# Side-chain replacements in a nanobody designed against ribosomal protein bL21

The target, large ribosomal subunit protein bL21: MYAIIESGGKQYKVQEGSAINVEKLDAEVGTTVEISKVLLVGNDGKVTVGTPVVEGSKVVAKILEHGKAKKVIAFRYKPKKHVRVKKGHRQPYTKIAIESISI

The starting binder, a nanobody (VHH) of 119 residues: QLQLVESGGGLVQPGGSLRLSCEASGFTFSSHAMYWYRQAPGKQRELVAFITSRGGANYADSVKGRFTISRDNAKNTVYLQMNSLRPEDTAIYYCAKPLSPRAGSEFYWGKGTPVTVSS

Predicted structure:
Amino acid sequence: MYAIIESGGKQYKVQEGSAINVEKLDAEVGTTVEISKVLLVGNDGKVTVGTPVVEGSKVVAKILEHGKAKKVIAFRYKPKKHVRVKKGHRQPYTKIAIESISI
Amino acid sequence: QLQLVESGGGLVQPGGSLRLSCEASGFTFSSHAMYWYRQAPGKQRELVAFITSRGGANYADSVKGRFTISRDNAKNTVYLQMNSLRPEDTAIYYCAKPLSPRAGSEFYWGKGTPVTVSS
Repeated sequence: MYAIIESGGKQYKVQEGSAINVEKLDAEVGTTVEISKVLLVGNDGKVTVGTPVVEGSKVVAKILEHGKAKKVIAFRYKPKKHVRVKKGHRQPYTKIAIESISI
Repeated sequence: QLQLVESGGGLVQPGGSLRLSCEASGFTFSSHAMYWYRQAPGKQRELVAFITSRGGANYADSVKGRFTISRDNAKNTVYLQMNSLRPEDTAIYYCAKPLSPRAGSEFYWGKGTPVTVSS
């Protein structure tokens, strides 16, 4: 069984036992969270598509850690010279454990 | 009352193996995910592995291919088989269970079992 969930404006394919990095959640490490934005559930070749969500489904997850992604460099081009302005940015993330998917 | 009792830790040489056990009581073990964490001296507690109620397992990258988590619901026990042990695996290993939504608590922790990997 798998599900497509939405969190933080992004979509993730998950199954029980997955651990994934999502957009940062405002919850303490060790907290159990329920994700009700389940867009699709696949089970034994049967696909249930949400309109927009699969009603009565939920994904139970556990907050494992918070962190920041690898550094991303942004720069600007100056027309009279080839000058780059470097600015480091690390996207915050939350790692979650997928404990169960229920319909 | 809720209890998590770890055992199986000890001193082992690099390349050796240990099997940790965590015996649980005071809750419906078969309906809960179970977690192994470890804490090395001077470091934060880190996830090693977890196993869902239906047996789905996940591992930290540092232990993939070397460690195996398993459960025996008849014995209310979760195991961690640790193979090809390295000095960096030296830590106190903790069994943990997620708590139901109650005031302030995120995990219930066992007391831990020490593992030392050294010549």

## The site

The nanobody sits mainly on β-strands of the target, where Lys62 and Glu99 present opposite charges. Binder Ala33 and Tyr35 in CDR1, Thr52 in CDR2, and Pro98 and Phe107 in CDR3 gather around this pair. Elsewhere in CDR2, Phe50 rests on target Gly17, Ala19 and Ala97, Arg54 forms a salt bridge with target Glu16, and Asn58 hydrogen-bonds to the backbone of target Gly17. Leu47 of the nanobody framework lies against target Leu64.

Numbering is sequential along each chain and follows no antibody scheme. All structures here are computed, so every effect on binding is a prediction rather than a measurement. Each candidate is compared with the parent sequence, meaning the best design up to that point.

## Around target Lys62 and Glu99

The first candidate is Tyr35Arg/Gly56Ser. Binder Tyr35 leans on target Lys62 and hydrogen-bonds to Glu99, while binder Gly56 only grazes target Glu16 and Gly17. With both replacements, the complex is predicted to form less readily, and the parent sequence stands. No reliable pose emerges, so the new contacts are unknown, and this comparison cannot separate the two effects.

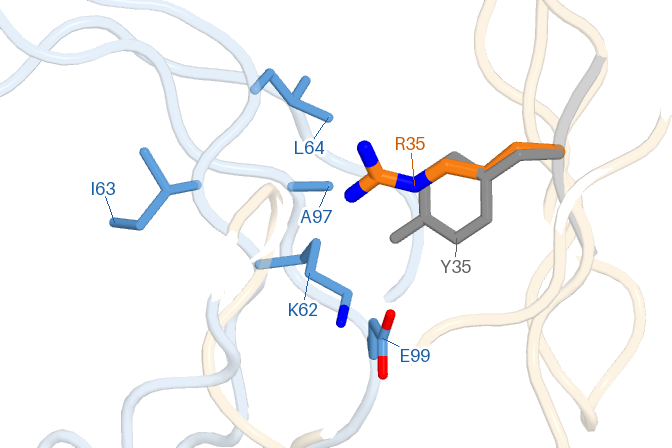
Tyr35Arg, with the variant laid onto the parent's pose, shows the old side chain in gray, the new in orange, and target Lys62, Ile63, Leu64, Ala97 and Glu99 in blue. In every panel, a dashed line is a polar contact in that particular model; a bond that most other predictions lack is treated as absent in the text.

Ala103Pro alters a CDR3 residue that has no steady contact with the target. Relative to the parent sequence, this candidate is expected to bind about the same, and it is not kept. The proline just brushes target Thr32 and Glu34, apparently too lightly to matter in this setting.

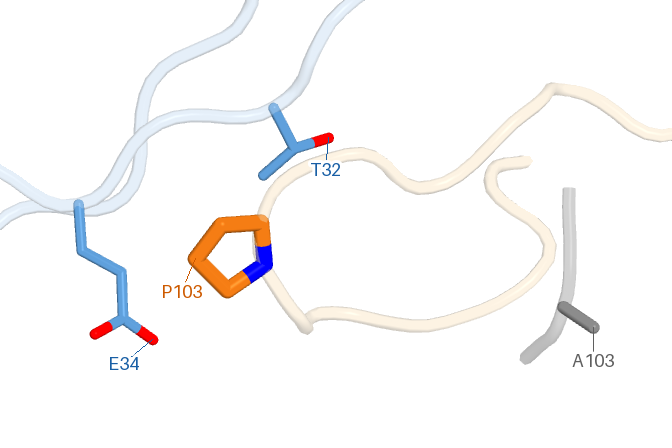
Ala103Pro is shown near target Thr32 and Glu34, with the old binder laid onto the new pose.

Tyr35Arg on its own replaces the ring that meets target Lys62 and the hydroxyl group available to Glu99. The variant shows poorer predicted binding and is set aside. The model cannot place it with confidence. A plausible reason is that arginine, although it could pair with a glutamate, gives up the aromatic surface and brings a positive charge close to the target lysine.

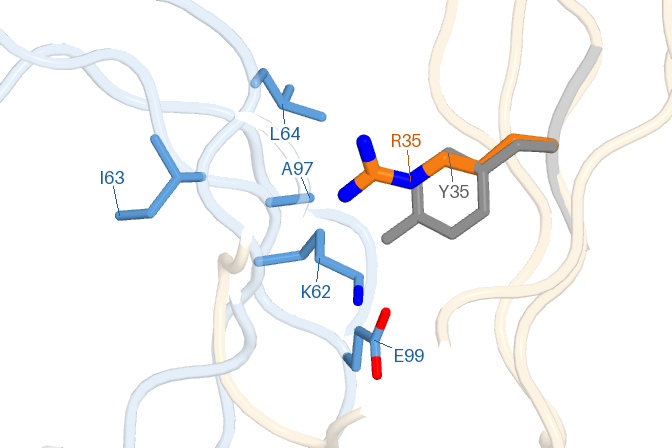
Tyr35Arg is laid onto the parent's pose beside target Lys62, Ile63, Leu64, Ala97 and Glu99.

Pro98Asn changes a CDR3 residue that rests against target Lys62. If the binder undergoes this replacement, its complex is expected to form far more readily, and the candidate becomes the parent sequence. Asn98 keeps the packing and hydrogen-bonds to both target Lys62 and Glu99. An amide likely suits this spot because it can accept a hydrogen bond from lysine while donating one to glutamate, which proline's side chain cannot do. Binder Gly104 and Ser105 also gain hydrogen bonds to target Thr32, and binder Thr52 reaches target Glu16, although binder Phe107 loses contact with target Gly30.

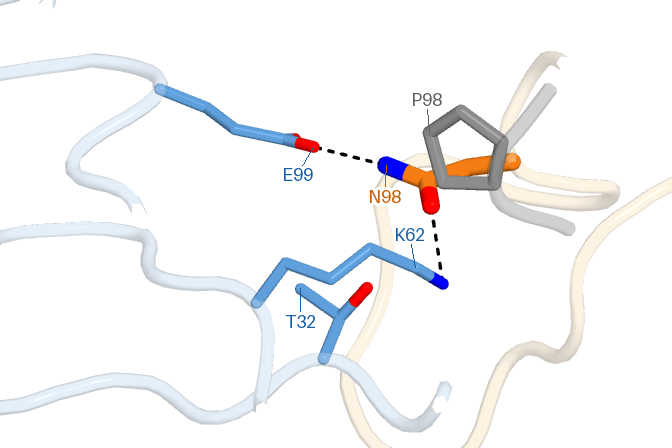
Pro98Asn is shown with target Thr32, Lys62 and Glu99.

## The target segment from Glu28 to Glu34 and the neighboring charged pair

Ala103Arg puts a long, charged side chain where alanine now skims target Thr32 and Val33. The candidate is predicted to bind worse than the parent sequence and is dropped. Arg103 only grazes target Thr32. Some contacts appear elsewhere, including a hydrogen bond from binder Tyr37 to target Lys62, but binder Asn98 loses its hold on that lysine and binder Leu47 leaves target Leu64. The arginine seems to shift the interface while adding little itself.

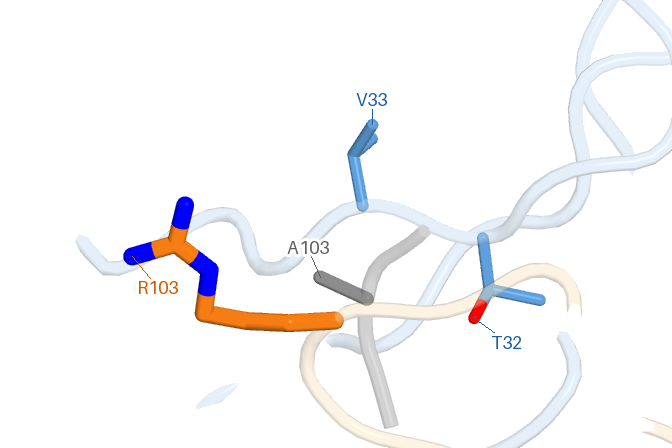
Ala103Arg is shown beside target Thr32 and Val33.

His32Asn/Ala103Pro changes the same alanine together with binder His32, which has no lasting target contact. The variant shows better binding in the model, and both replacements are carried forward. Asn32 still has no steady partner, whereas Pro103 lies against target Glu34. The backbones of binder Arg102 and Gly104 gain hydrogen bonds to target Thr32 as binder Ser105 loses one, and binder Tyr35 now also presses on target Glu99. Proline may steady the loop once Asn98 is present. It was neutral alone in the earlier sequence, however, so neither replacement can be given the credit.

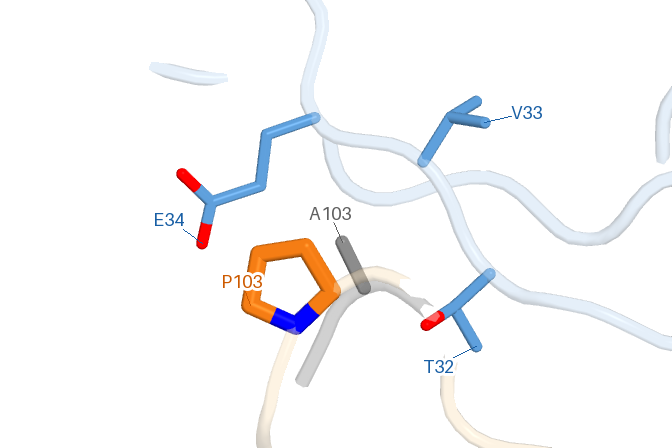
Ala103Pro is shown with target Thr32, Val33 and Glu34.

Tyr35Leu/Arg54Thr involves two contact points. Binder Tyr35 lies across target Lys62 and Glu99, hydrogen-bonding to the latter, and binder Arg54 packs and pairs its charge with target Glu16. With these replacements, the complex is predicted to form far less readily, and the parent sequence is retained. There is no dependable pose to inspect. Leucine cannot supply the hydrogen bond, nor threonine the salt bridge, so either or both may be responsible.

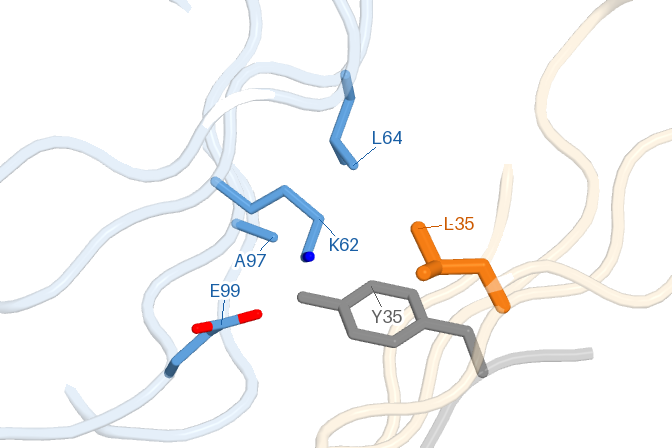
Tyr35Leu is shown among target Lys62, Leu64, Ala97 and Glu99.

Glu106Lys reverses the charge of a CDR3 residue that sits close to the likewise negative target Glu28. Relative to the parent sequence, it is predicted to bind better, and it is adopted. Lys106 forms a salt bridge with target Glu28 and rests on Thr31. Turning repulsion into attraction appears to outweigh the loss of the hydrogen bonds that binder Arg102 and Gly104 had gained with target Thr32.

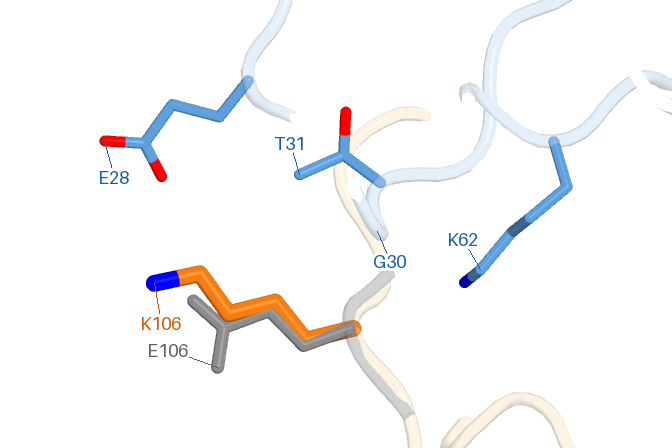
Glu106Lys is shown with target Glu28, Gly30, Thr31 and Lys62.

Thr52Tyr/Asn98Tyr introduces two aromatic rings. Binder Thr52 touches target Glu16 and Glu99, while binder Asn98 bridges target Lys62 and Glu99. The variant shows far poorer predicted binding and is not kept. Its pose is uncertain. Crowding around the charged pair and loss of the amide bridge are both reasonable explanations, but the share of each replacement is unknown.

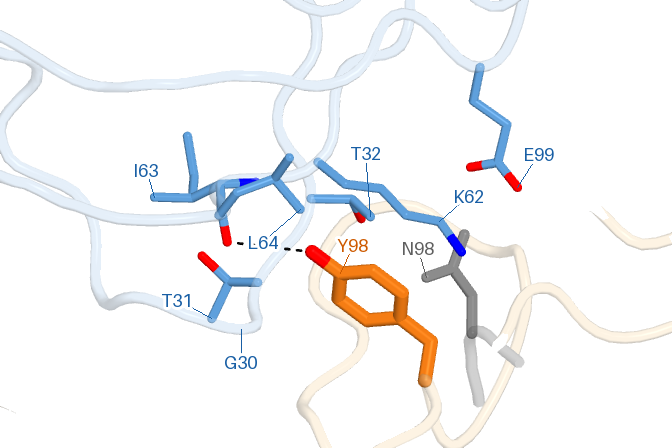
Asn98Tyr is shown with target residues including Thr32, Lys62, Leu64 and Glu99.

Tyr35Asp puts a short acid in place of the ring that spans target Lys62 and Glu99. After this replacement, the complex is expected to form far less readily, so tyrosine stays. The model settles on no trustworthy arrangement. Aspartate might attract the lysine, but it probably repels the glutamate and, like arginine and leucine, lacks tyrosine's combination of a flat surface and a hydroxyl group.

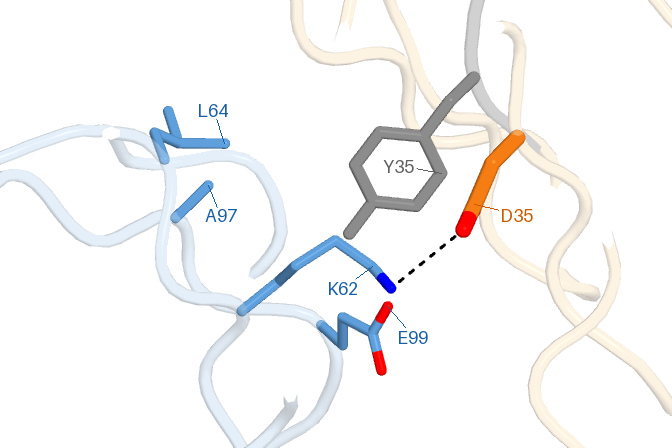
Tyr35Asp is shown among target Lys62, Leu64, Ala97 and Glu99.

## CDR2 near target Gly17 and CDR3 near target Lys62

Asn58Ser shortens the binder side chain that hydrogen-bonds to the backbone of target Gly17. This candidate is expected to bind worse than the parent sequence, which is retained. Ser58 makes a hydrogen bond to the same backbone, so the contacts do not explain the difference.

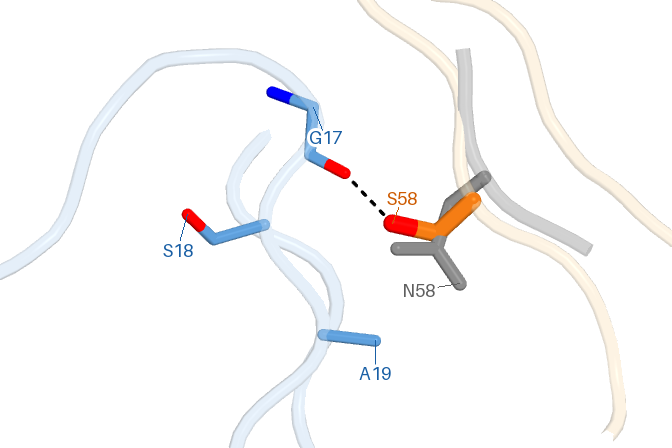
Asn58Ser is shown beside target Gly17, Ser18 and Ala19.

Thr52His places a ring where threonine fits against target Glu16 and Glu99. The variant shows far poorer computed binding and is discarded. His52 keeps both contacts, adds target Gly17 and hydrogen-bonds to the backbone of Glu99. However, binder Ala33 loses target Glu99, and binder Tyr35 exchanges its packing on the charged pair for target Leu64, while binder Tyr37 picks up target Val29 and Leu64. The larger residue seems to gain its local contacts by displacing CDR1.

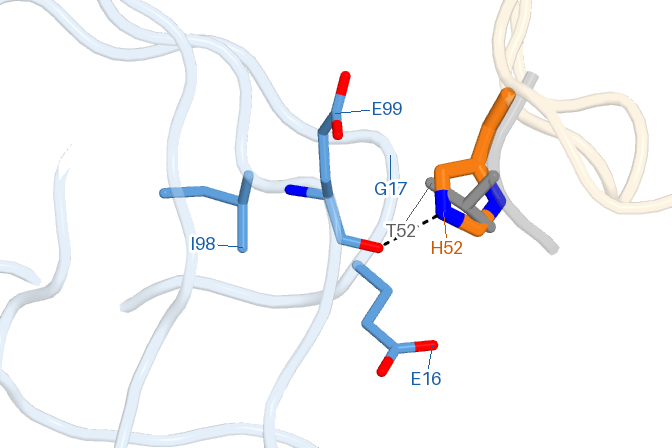
Thr52His is shown with target Glu16, Gly17, Ile98 and Glu99.

Gly56Ser adds a small side chain where the binder lightly touches target Glu16 and Gly17. The complex is predicted to form about as readily, and the parent sequence keeps its glycine. Serine makes the same glancing contacts, which suggests a peripheral position. This agrees with Tyr35Arg being the main cause of the first candidate's result.

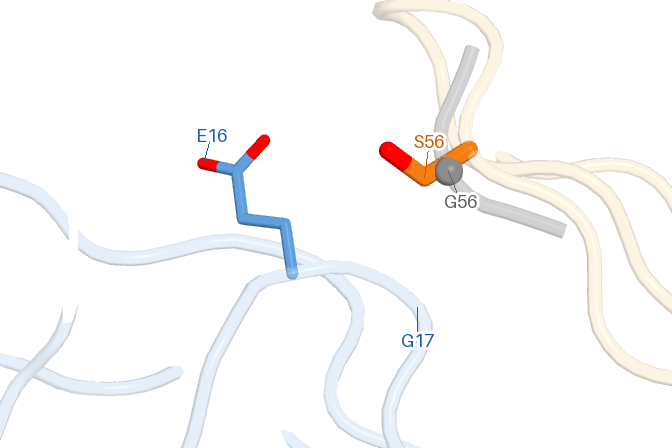
Gly56Ser is shown beside target Glu16 and Gly17.

Phe107Asp exchanges a CDR3 ring, which in this parent lies on target Gly30 and Lys62, for a carboxylate. Relative to the parent sequence, it is predicted to bind worse and is not adopted. Asp107 forms a salt bridge with target Lys62, but the ring's packing is gone. Binder Asn98 and the backbone of binder Ser105 lose their hydrogen bonds to that lysine, and binder Lys106 no longer rests on target Thr31. The new charge pair apparently cannot repay the network it replaces.

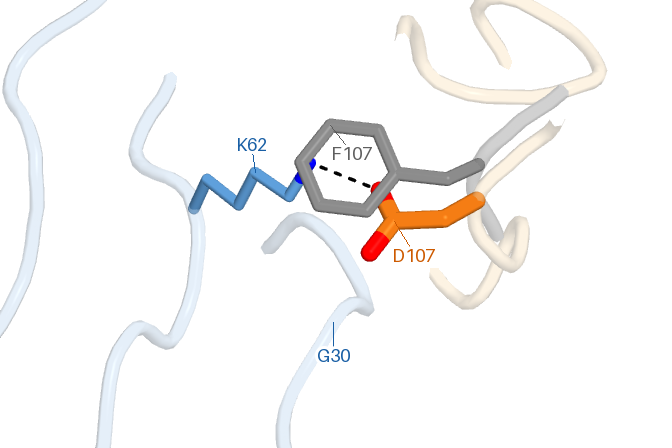
Phe107Asp is shown with target Gly30 and Lys62.

Thr52Tyr, now alone, enlarges the residue that contacts target Glu16 and Glu99. The variant shows far poorer binding in the model, and threonine remains. Tyr52 lies on target Gly17 and hydrogen-bonds to the backbone of Ile98. As with histidine, binder Ala33 loses its packing on target Glu99, and binder Tyr35 trades the charged pair for target Leu64. The same rearrangement with two different rings suggests that position 52 has little room to spare.

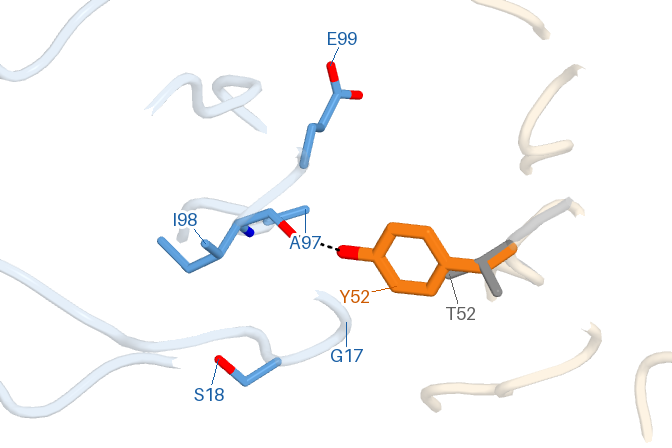
Thr52Tyr is shown with target Gly17, Ser18, Ala97, Ile98 and Glu99, with the old binder laid onto the new pose.

Asn98Pro restores the starting residue where asparagine hydrogen-bonds to target Lys62 and Glu99. If the binder undergoes this replacement, its complex is predicted to form far less readily, so Asn98 is retained. Proline still touches the lysine but makes neither hydrogen bond, and binder Lys106 loses target Thr31. Added packing by binder Tyr35 and Phe50 does not appear to compensate. The exchange has now been modeled in both directions, and both favor the amide.

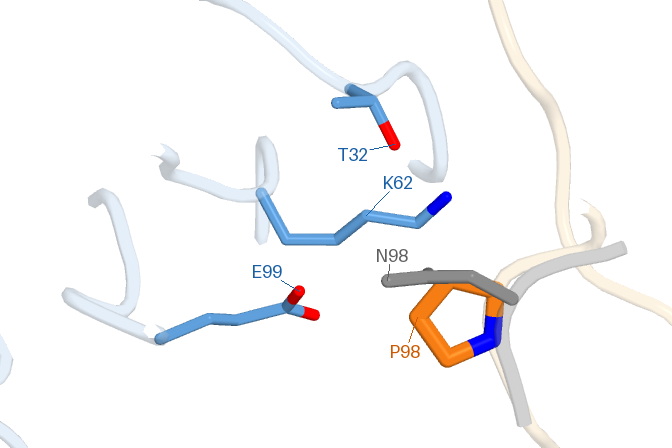
Asn98Pro is shown with target Thr32, Lys62 and Glu99.

## The whole interface

The best design overall is His32Asn/Pro98Asn/Ala103Pro/Glu106Lys. It is predicted to bind far better than the starting nanobody, and its interface is modeled with confidence.

Its sequence: QLQLVESGGGLVQPGGSLRLSCEASGFTFSSNAMYWYRQAPGKQRELVAFITSRGGANYADSVKGRFTISRDNAKNTVYLQMNSLRPEDTAIYYCAKNLSPRPGSKFYWGKGTPVTVSS

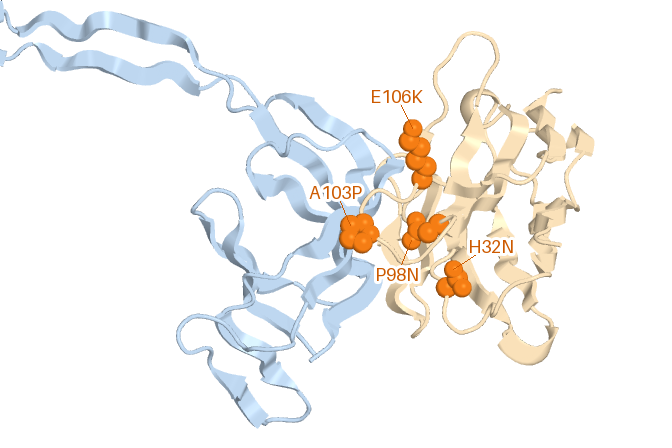
The final complex is shown with the target in pale blue, the binder in pale orange, and the side chains that differ from the start as orange spheres.

Against this surface of bL21, the predictions favor neutral side chains that engage target Lys62 and Glu99 together. Binder position 98 does so with a small amide, and position 35 with the ring and hydroxyl of tyrosine. A compact threonine at 52 appears to let CDR1 stay seated, and phenylalanine at 107 covers target Gly30 and Lys62.

Around that center, the models favor a positive charge at binder position 106, facing target Glu28, and asparagine over serine at binder position 58. Binder Asn32 and Pro103 are supported only as a pair, and position 56 accepts glycine or serine. Binder Arg54 keeps its salt bridge with target Glu16, although its separate contribution is untested.

The predictions argue against bulky rings at binder position 52, proline at 98, charged residues at 35, arginine at 103, and acids at 106 or 107. A new salt bridge or hydrogen bond is not expected to help if it disturbs the contacts already surrounding target Lys62 and Glu99.